# Designing a minibinder for an archaeal Trm112 family protein

The target was a Trm112 family protein from a Thermoproteota archaeon.

Target sequence: MKFRLLDVLVCPKCNGYPLVLLNYTTETIETQKKPRAVLCKKFCGMKGKSPSKVDLNDCETCLSIEVVAGELVCKSCGARYGIYKGVPSFLIG

Starting binder sequence: GPSPELEDLRRIVENLAEHNTPKQAAFVLESILKRLSEPSEMFDPDSPEAEALKERVRRILAQ

A model of the two together, with the target as the first chain:
Amino acid sequence: MKFRLLDVLVCPKCNGYPLVLLNYTTETIETQKKPRAVLCKKFCGMKGKSPSKVDLNDCETCLSIEVVAGELVCKSCGARYGIYKGVPSFLIG
Amino acid sequence: GPSPELEDLRRIVENLAEHNTPKQAAFVLESILKRLSEPSEMFDPDSPEAEALKERVRRILAQ
């Protein structure tokens, strides 16, 4: 899972935004893509802050990282969603 | 190579569809559909891959 998914994902229980990563682990991967602009629109999941406060070096680093385990947490309702083998599990019901 | 963002979104769409009803996943699926239609540095929203994923999401939501 890329950190950039946090720019898109809303809480499936309460529509809260953003979800935040806790207790996560990562792997570094090779990337050939160099960003020409800041990648996220609303929230930088890697830095935990507004995209206006990150630079292209942060985004290049972000592209080289895969989140392989951890939790997505909704700050609005407290719901927690596990990440297993790089895939979030949204068990909503 | 392939777009990592599109692949991540595809995996989430299939995980949501596997573990939940369309009504349960509607908020997240609608957010994903909106993101797939927006300009991006990581993928072309009009590419065949992006259009196929948008269609997949629309079909799930229509169930």

All structures and effects on binding described here were computed predictions, not laboratory measurements.

## 1. N15Y

In the binder's first helix, N15 hydrogen-bonded to the backbone of target F90. With tyrosine there, predicted affinity came out about even with the starting design, which remained the current lead.

Y15 lay against target V87 and S89 and hydrogen-bonded to S89, while binder N20 lost its side-on contact with target I92. The gains and losses may have canceled out.

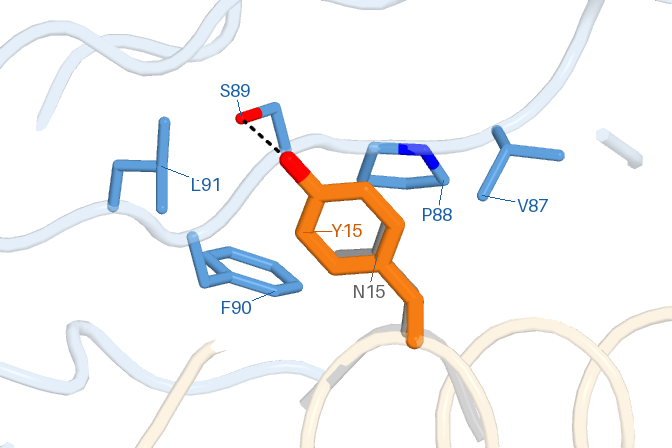
N15Y near target V87, S89 and F90, with the old side chain in gray, the new one in orange and target residues in blue. Only one of the repeated predictions is pictured each time, with dashes for its possible hydrogen bonds; the text counts only contacts that most of the models share.

## 2. F27H

F27, in the binder's second helix, rested against the target's N15. After F27H, the modelled interface was plausibly far more stable, and this mutant became the current lead.

Histidine touched the same asparagine, and binder N20 no longer leaned on target I92, so the contacts did not explain the gain. A side chain smaller than phenylalanine may simply have fitted this target loop better.

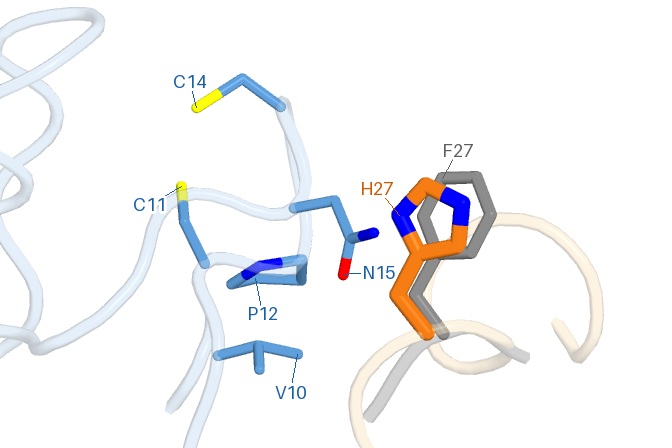
F27H beside target P12, C14 and N15.

## 3. Q24E

Earlier in the second helix, Q24 touched target I92. The Q24E mutant showed a gain in predicted affinity and took over as the current lead.

Glutamate kept that contact and found no new partner. Since the two side chains are nearly the same shape, the added negative charge was the likely cause, though no salt bridge accounted for it.

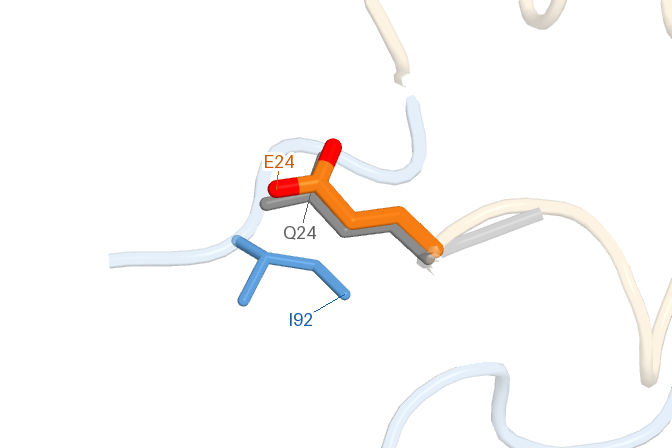
Q24E next to target I92.

## 4. R11Y

R11, in the binder's first helix, lay across target V87. Substituting tyrosine brought a steep decline in expected affinity, and the current lead stayed.

The mutant could not be placed reliably on the target, leaving no new contacts to interpret. Perhaps a rigid ring could not follow the surface as arginine's flexible chain had.

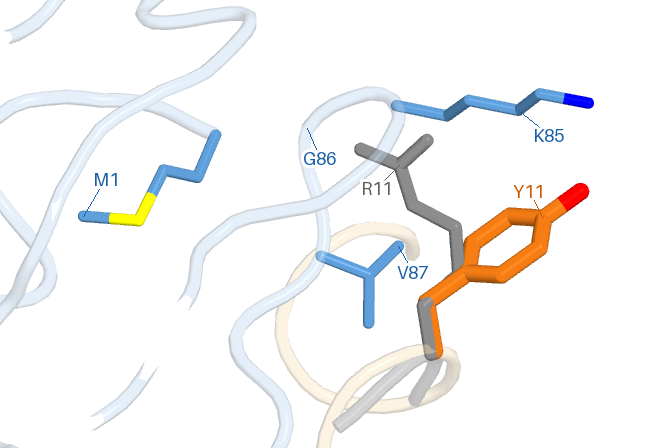
R11Y laid onto the earlier design's pose, near target M1, K85, G86 and V87.

## 5. K34E

Binder K34, in the second helix, sat close to another positive charge, target K42. The predicted affinity of K34E came out level with the current lead, and the substitution was not kept.

E34 made no consistent contact with the target. Reversing a charge can turn repulsion into attraction, but these side chains were probably too exposed to water for it to matter.

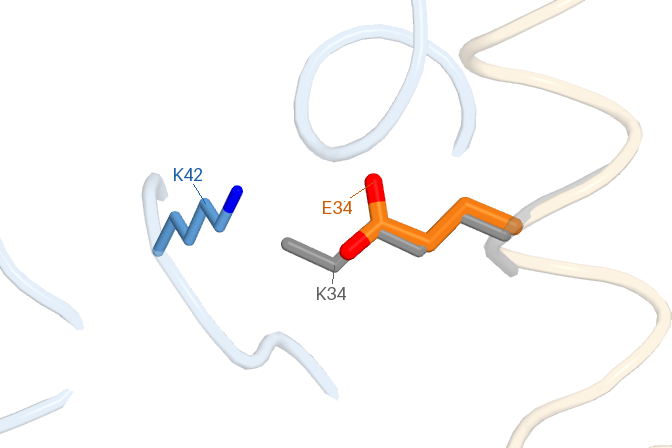
K34E and target K42.

## 6. V28L

V28, in the binder's second helix, nestled against target V10 and P12. With leucine in its place, the modelled interface was plausibly less stable, and the mutant was set aside.

L28 reached target L9 and F90 instead. Binder N15 and H27 gained hydrogen bonds, but binder I12 lost target L9, and binder S31 lost target V10. The longer side chain seemed to disturb the fit of its neighbors.

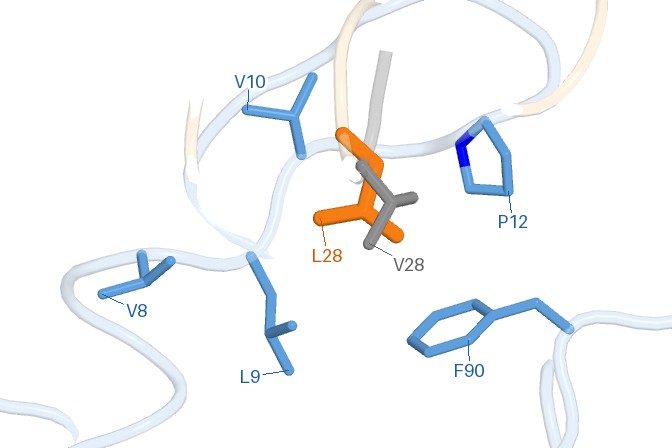
V28L among target L9, V10, P12 and F90.

## 7. I12L

In the first helix, binder I12 sat against a hydrophobic patch formed by target L5, L9 and P88. I12L produced a large loss in predicted affinity and was dropped.

Leucine kept L5 and P88 but traded L9 for F90. The two amino acids are the same size and branch at different points, which suggested that this patch was sensitive to shape as well as hydrophobicity.

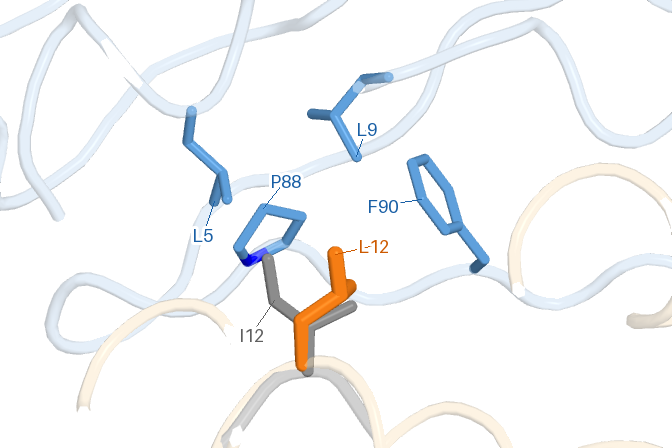
I12L against target L5, L9, P88 and F90.

## 8. I12G

The next mutant replaced the same isoleucine, with its contacts to target L5, L9 and P88, by glycine. Expected affinity fell far below that of the current lead, which stayed.

No dependable binding pose emerged. Removing the side chain presumably left the hydrophobic patch uncovered, and glycine's flexibility may also have weakened the helix.

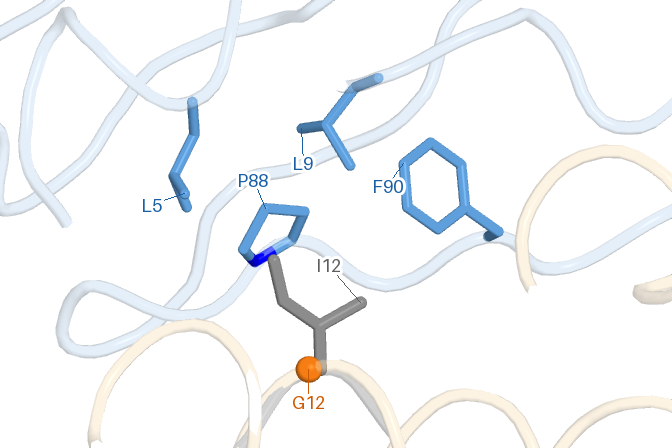
I12G laid onto the earlier design's pose, facing target L5, L9, P88 and F90.

## 9. E5N

Near the start of the binder's first helix, E5 formed a salt bridge with target R4. The predicted affinity of E5N came out far behind, so glutamate was retained.

Asparagine still touched R4 and hydrogen-bonded to it, but a neutral amide probably could not replace the charge pairing. Farther away, binder N15 and N20 gained hydrogen bonds to the target backbone, while S31 lost its own.

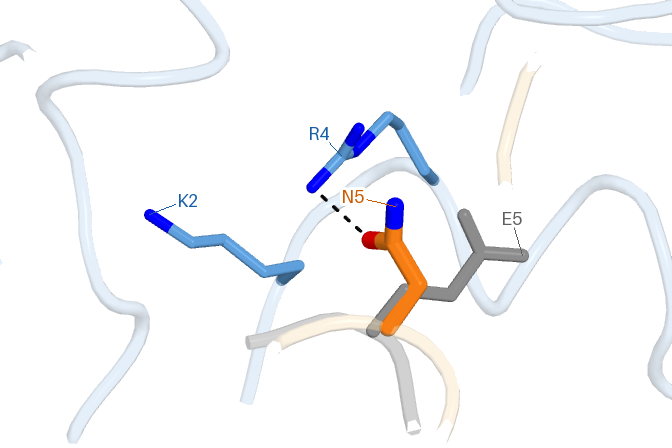
E5N near target K2 and R4.

## 10. N15Y

N15Y was tried again, now alongside H27 and E24, in a design where binder N15 rested on target V87. This time the modelled interface was plausibly much less stable, and the current lead stood.

Y15 met target V87 and S89 just as before, while binder E38 lost touch with target K41. The tyrosine's contacts did not explain the different result. A substitution tolerated in one background can be costly in another.

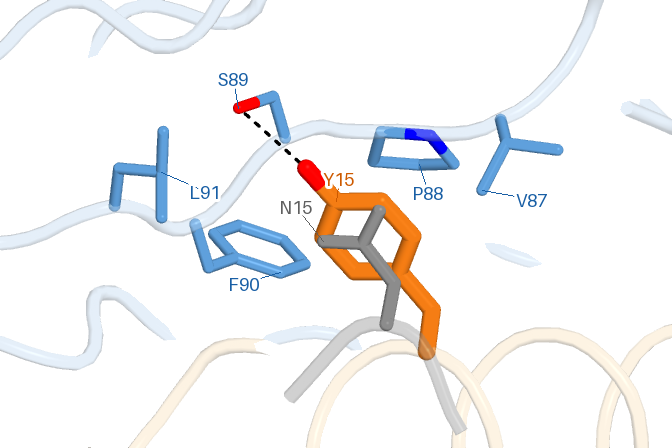
N15Y in the updated binder, beside target V87, S89 and F90.

## 11. S31T

S31, in the binder's second helix, hydrogen-bonded to the backbone of target V8 and touched V10. The threonine mutant suffered a large loss in predicted affinity and was not carried forward.

T31 kept the V10 contact but lost the hydrogen bond, and new backbone bonds from binder N15 and N20 evidently did not compensate. The extra methyl group may have kept the hydroxyl from facing its partner.

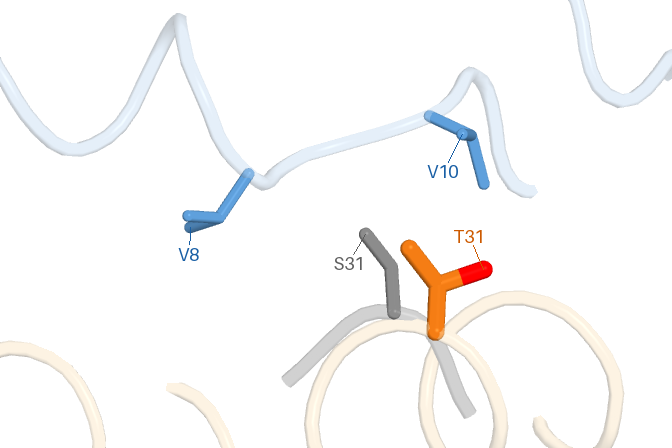
S31T beside target V8 and V10.

## 12. M42E

M42, in the loop after the binder's second helix, lay against target L39 and L63. Substituting glutamate improved expected affinity, making this mutant the current lead.

E42 gave up L63, kept L39 and formed a salt bridge with target R4. Binder D8 also paired with R4, while E5 went from a salt bridge to a simple contact. Surrounding the arginine with acidic side chains was apparently worth more than methionine's hydrophobic contact.

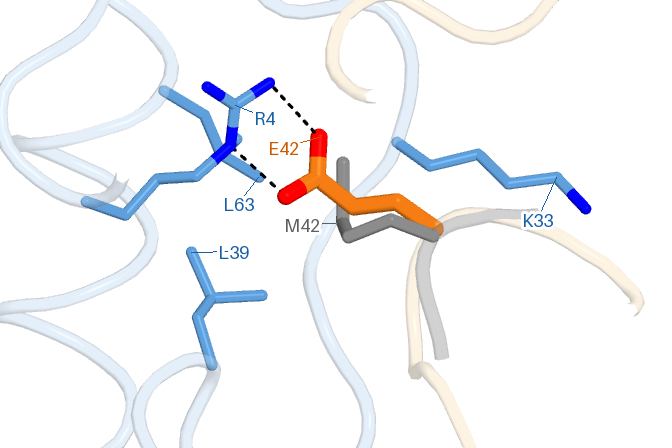
M42E near target R4, L39 and L63.

## 13. E42N

The new E42, which touched target L39 and paired with R4, was then changed to asparagine. Predicted affinity came out far behind the current lead, so E42 stayed.

N42 had no lasting target contact, and the binder shifted. Binder E5 left target R4, and binder D8 lost target K2 and L5. Shorter than methionine or glutamate and uncharged, asparagine could probably provide neither the hydrophobic contact nor the salt bridge.

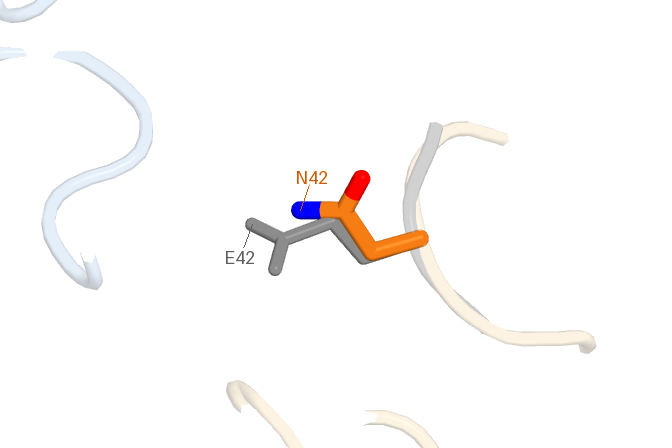
E42N with the old binder laid onto the new pose, where no target residue was close enough to be drawn.

## 14. E38Q

In the same binder loop, E38 only grazed target K41. After E38Q, the modelled interface was plausibly as stable as before, and the current lead was unchanged.

Glutamine brushed K41 just as lightly, though binder E41 lost target P35, and binder E42 lost target L39. The charge on such a marginal contact seemed to contribute little.

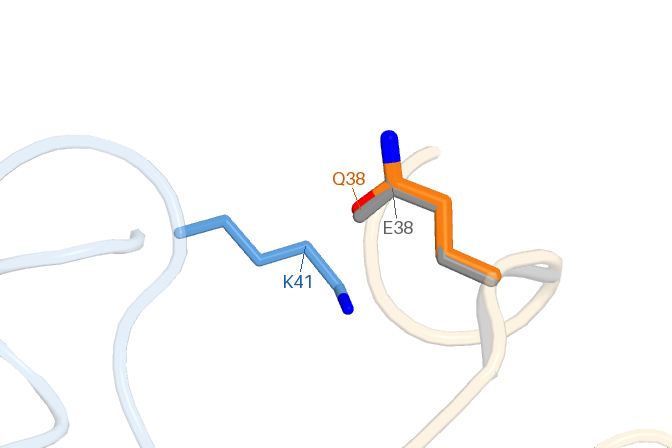
E38Q near target K41.

## 15. E24K

Binder E24, resting against target I92, was replaced with lysine. The mutant showed a large loss in predicted affinity and was discarded.

K24 still touched I92, and the small shifts elsewhere offered no clear explanation. Still, glutamate had beaten glutamine and lysine had done much worse than glutamate, suggesting a preference for negative charge. The target's positively charged side chains might have acted from a distance.

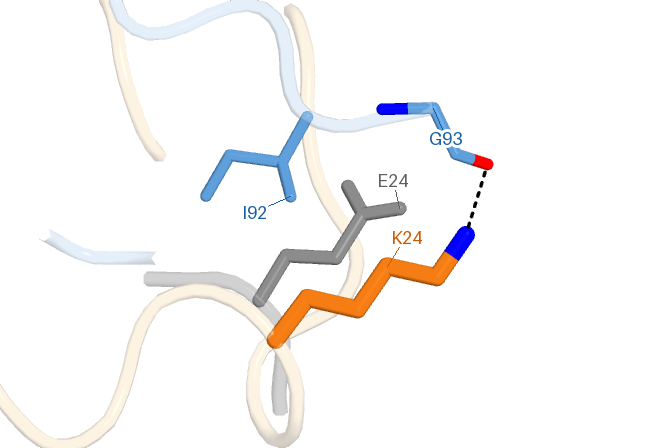
E24K beside target I92 and G93.

## 16. P39A

The backbone of P39, in the binder's loop, hydrogen-bonded to target K41. With alanine there, expected affinity declined, and proline was kept.

The hydrogen bond survived, but binder E41 lost target P35, binder E42 fitted less closely against target R4, and binder D8 lost its bond to target K2. Proline's rigidity may have held the loop in a useful shape.

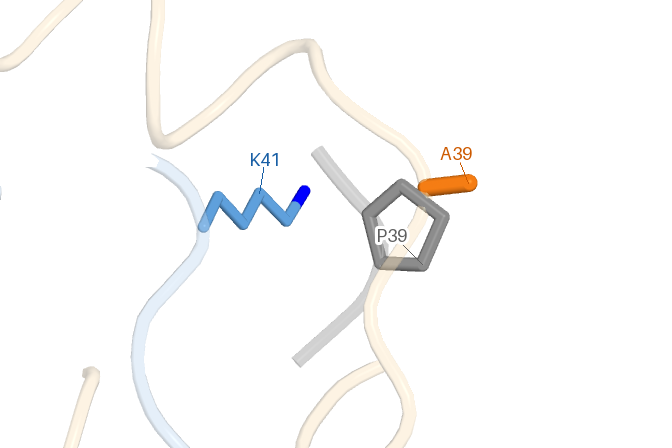
P39A next to target K41.

## 17. H27L

Binder H27 lay against target P12 and N15 in the current lead. The predicted affinity of H27L came out about even, and histidine stayed.

Leucine touched the same residues. That argued against a need for histidine's polarity or ring, and fitted the idea that the earlier gain came from replacing the bulkier phenylalanine.

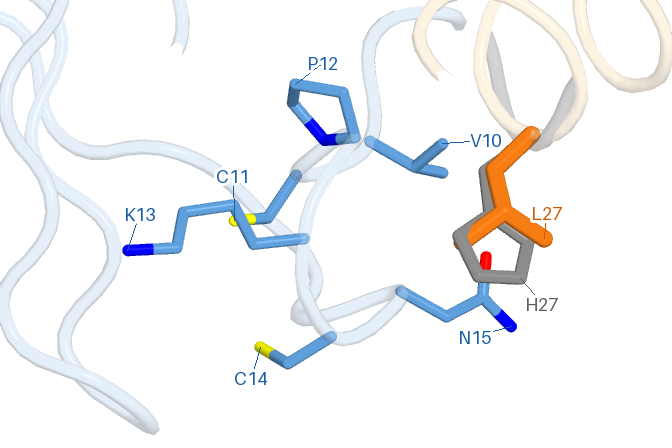
H27L against target P12 and N15.

## 18. N15H

Binder N15, still resting on target V87, was changed to histidine. The modelled interface was plausibly less stable, and the substitution was not adopted.

H15 kept the V87 contact, but binder R11 lost it, and binder D8 lost its hydrogen bond to target K2. The ring may have crowded its neighbor. Neither ring tried at this position had improved on asparagine.

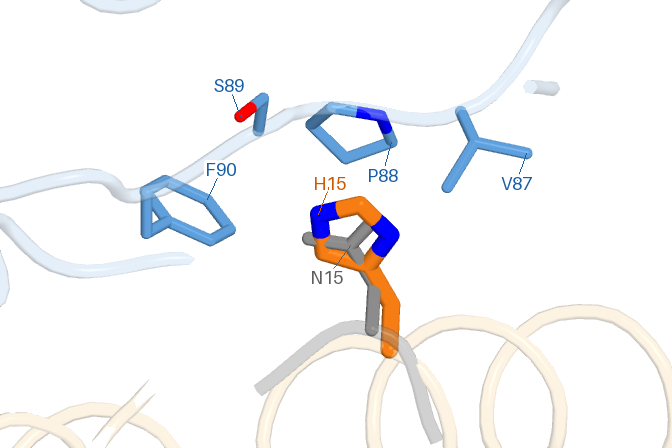
N15H near target V87, S89 and F90.

## The best design

The best design carried Q24E, F27H and M42E. Its predicted binding was far better than that of the starting design, and its interface was modelled with confidence.

Final binder sequence: GPSPELEDLRRIVENLAEHNTPKEAAHVLESILKRLSEPSEEFDPDSPEAEALKERVRRILAQ

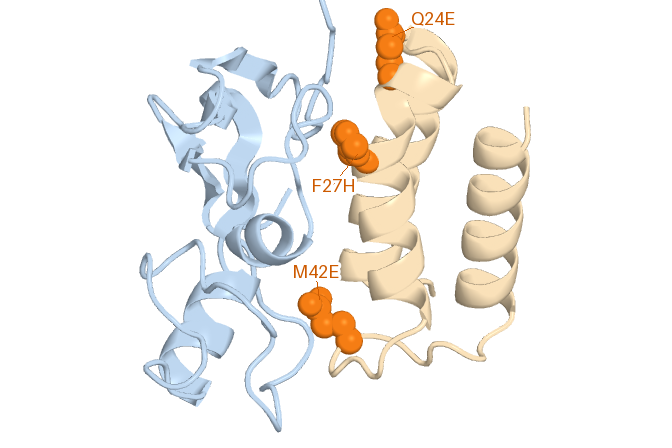
The final complex, with the target in pale blue, the binder in pale orange and side chains that differ from the start as orange spheres.

## What this target wants from a binder

The predictions favored a closely fitted hydrophobic center: isoleucine at binder position 12 against target L5 and P88, and valine at 28 against target V10, P12 and F90. Around it, they favored serine at 31 to bond with the backbone of target V8, arginine at 11 and asparagine at 15 against target V87, and histidine or leucine at 27 beside target P12 and N15.

They also favored negative charge in particular places: glutamates at binder positions 5 and 42, which joined D8 around target R4, and glutamate at 24 beside target I92. Proline at 39 appeared to support the loop, while the charge changes tried at 34 and 38 made little difference.

The substitutions to avoid, by these predictions, were leucine at 12 or 28, glycine at 12, threonine at 31, rings at 11 or 15, asparagine at 5 or 42, lysine at 24 and alanine at 39. Even conservative swaps were costly where the fit was close.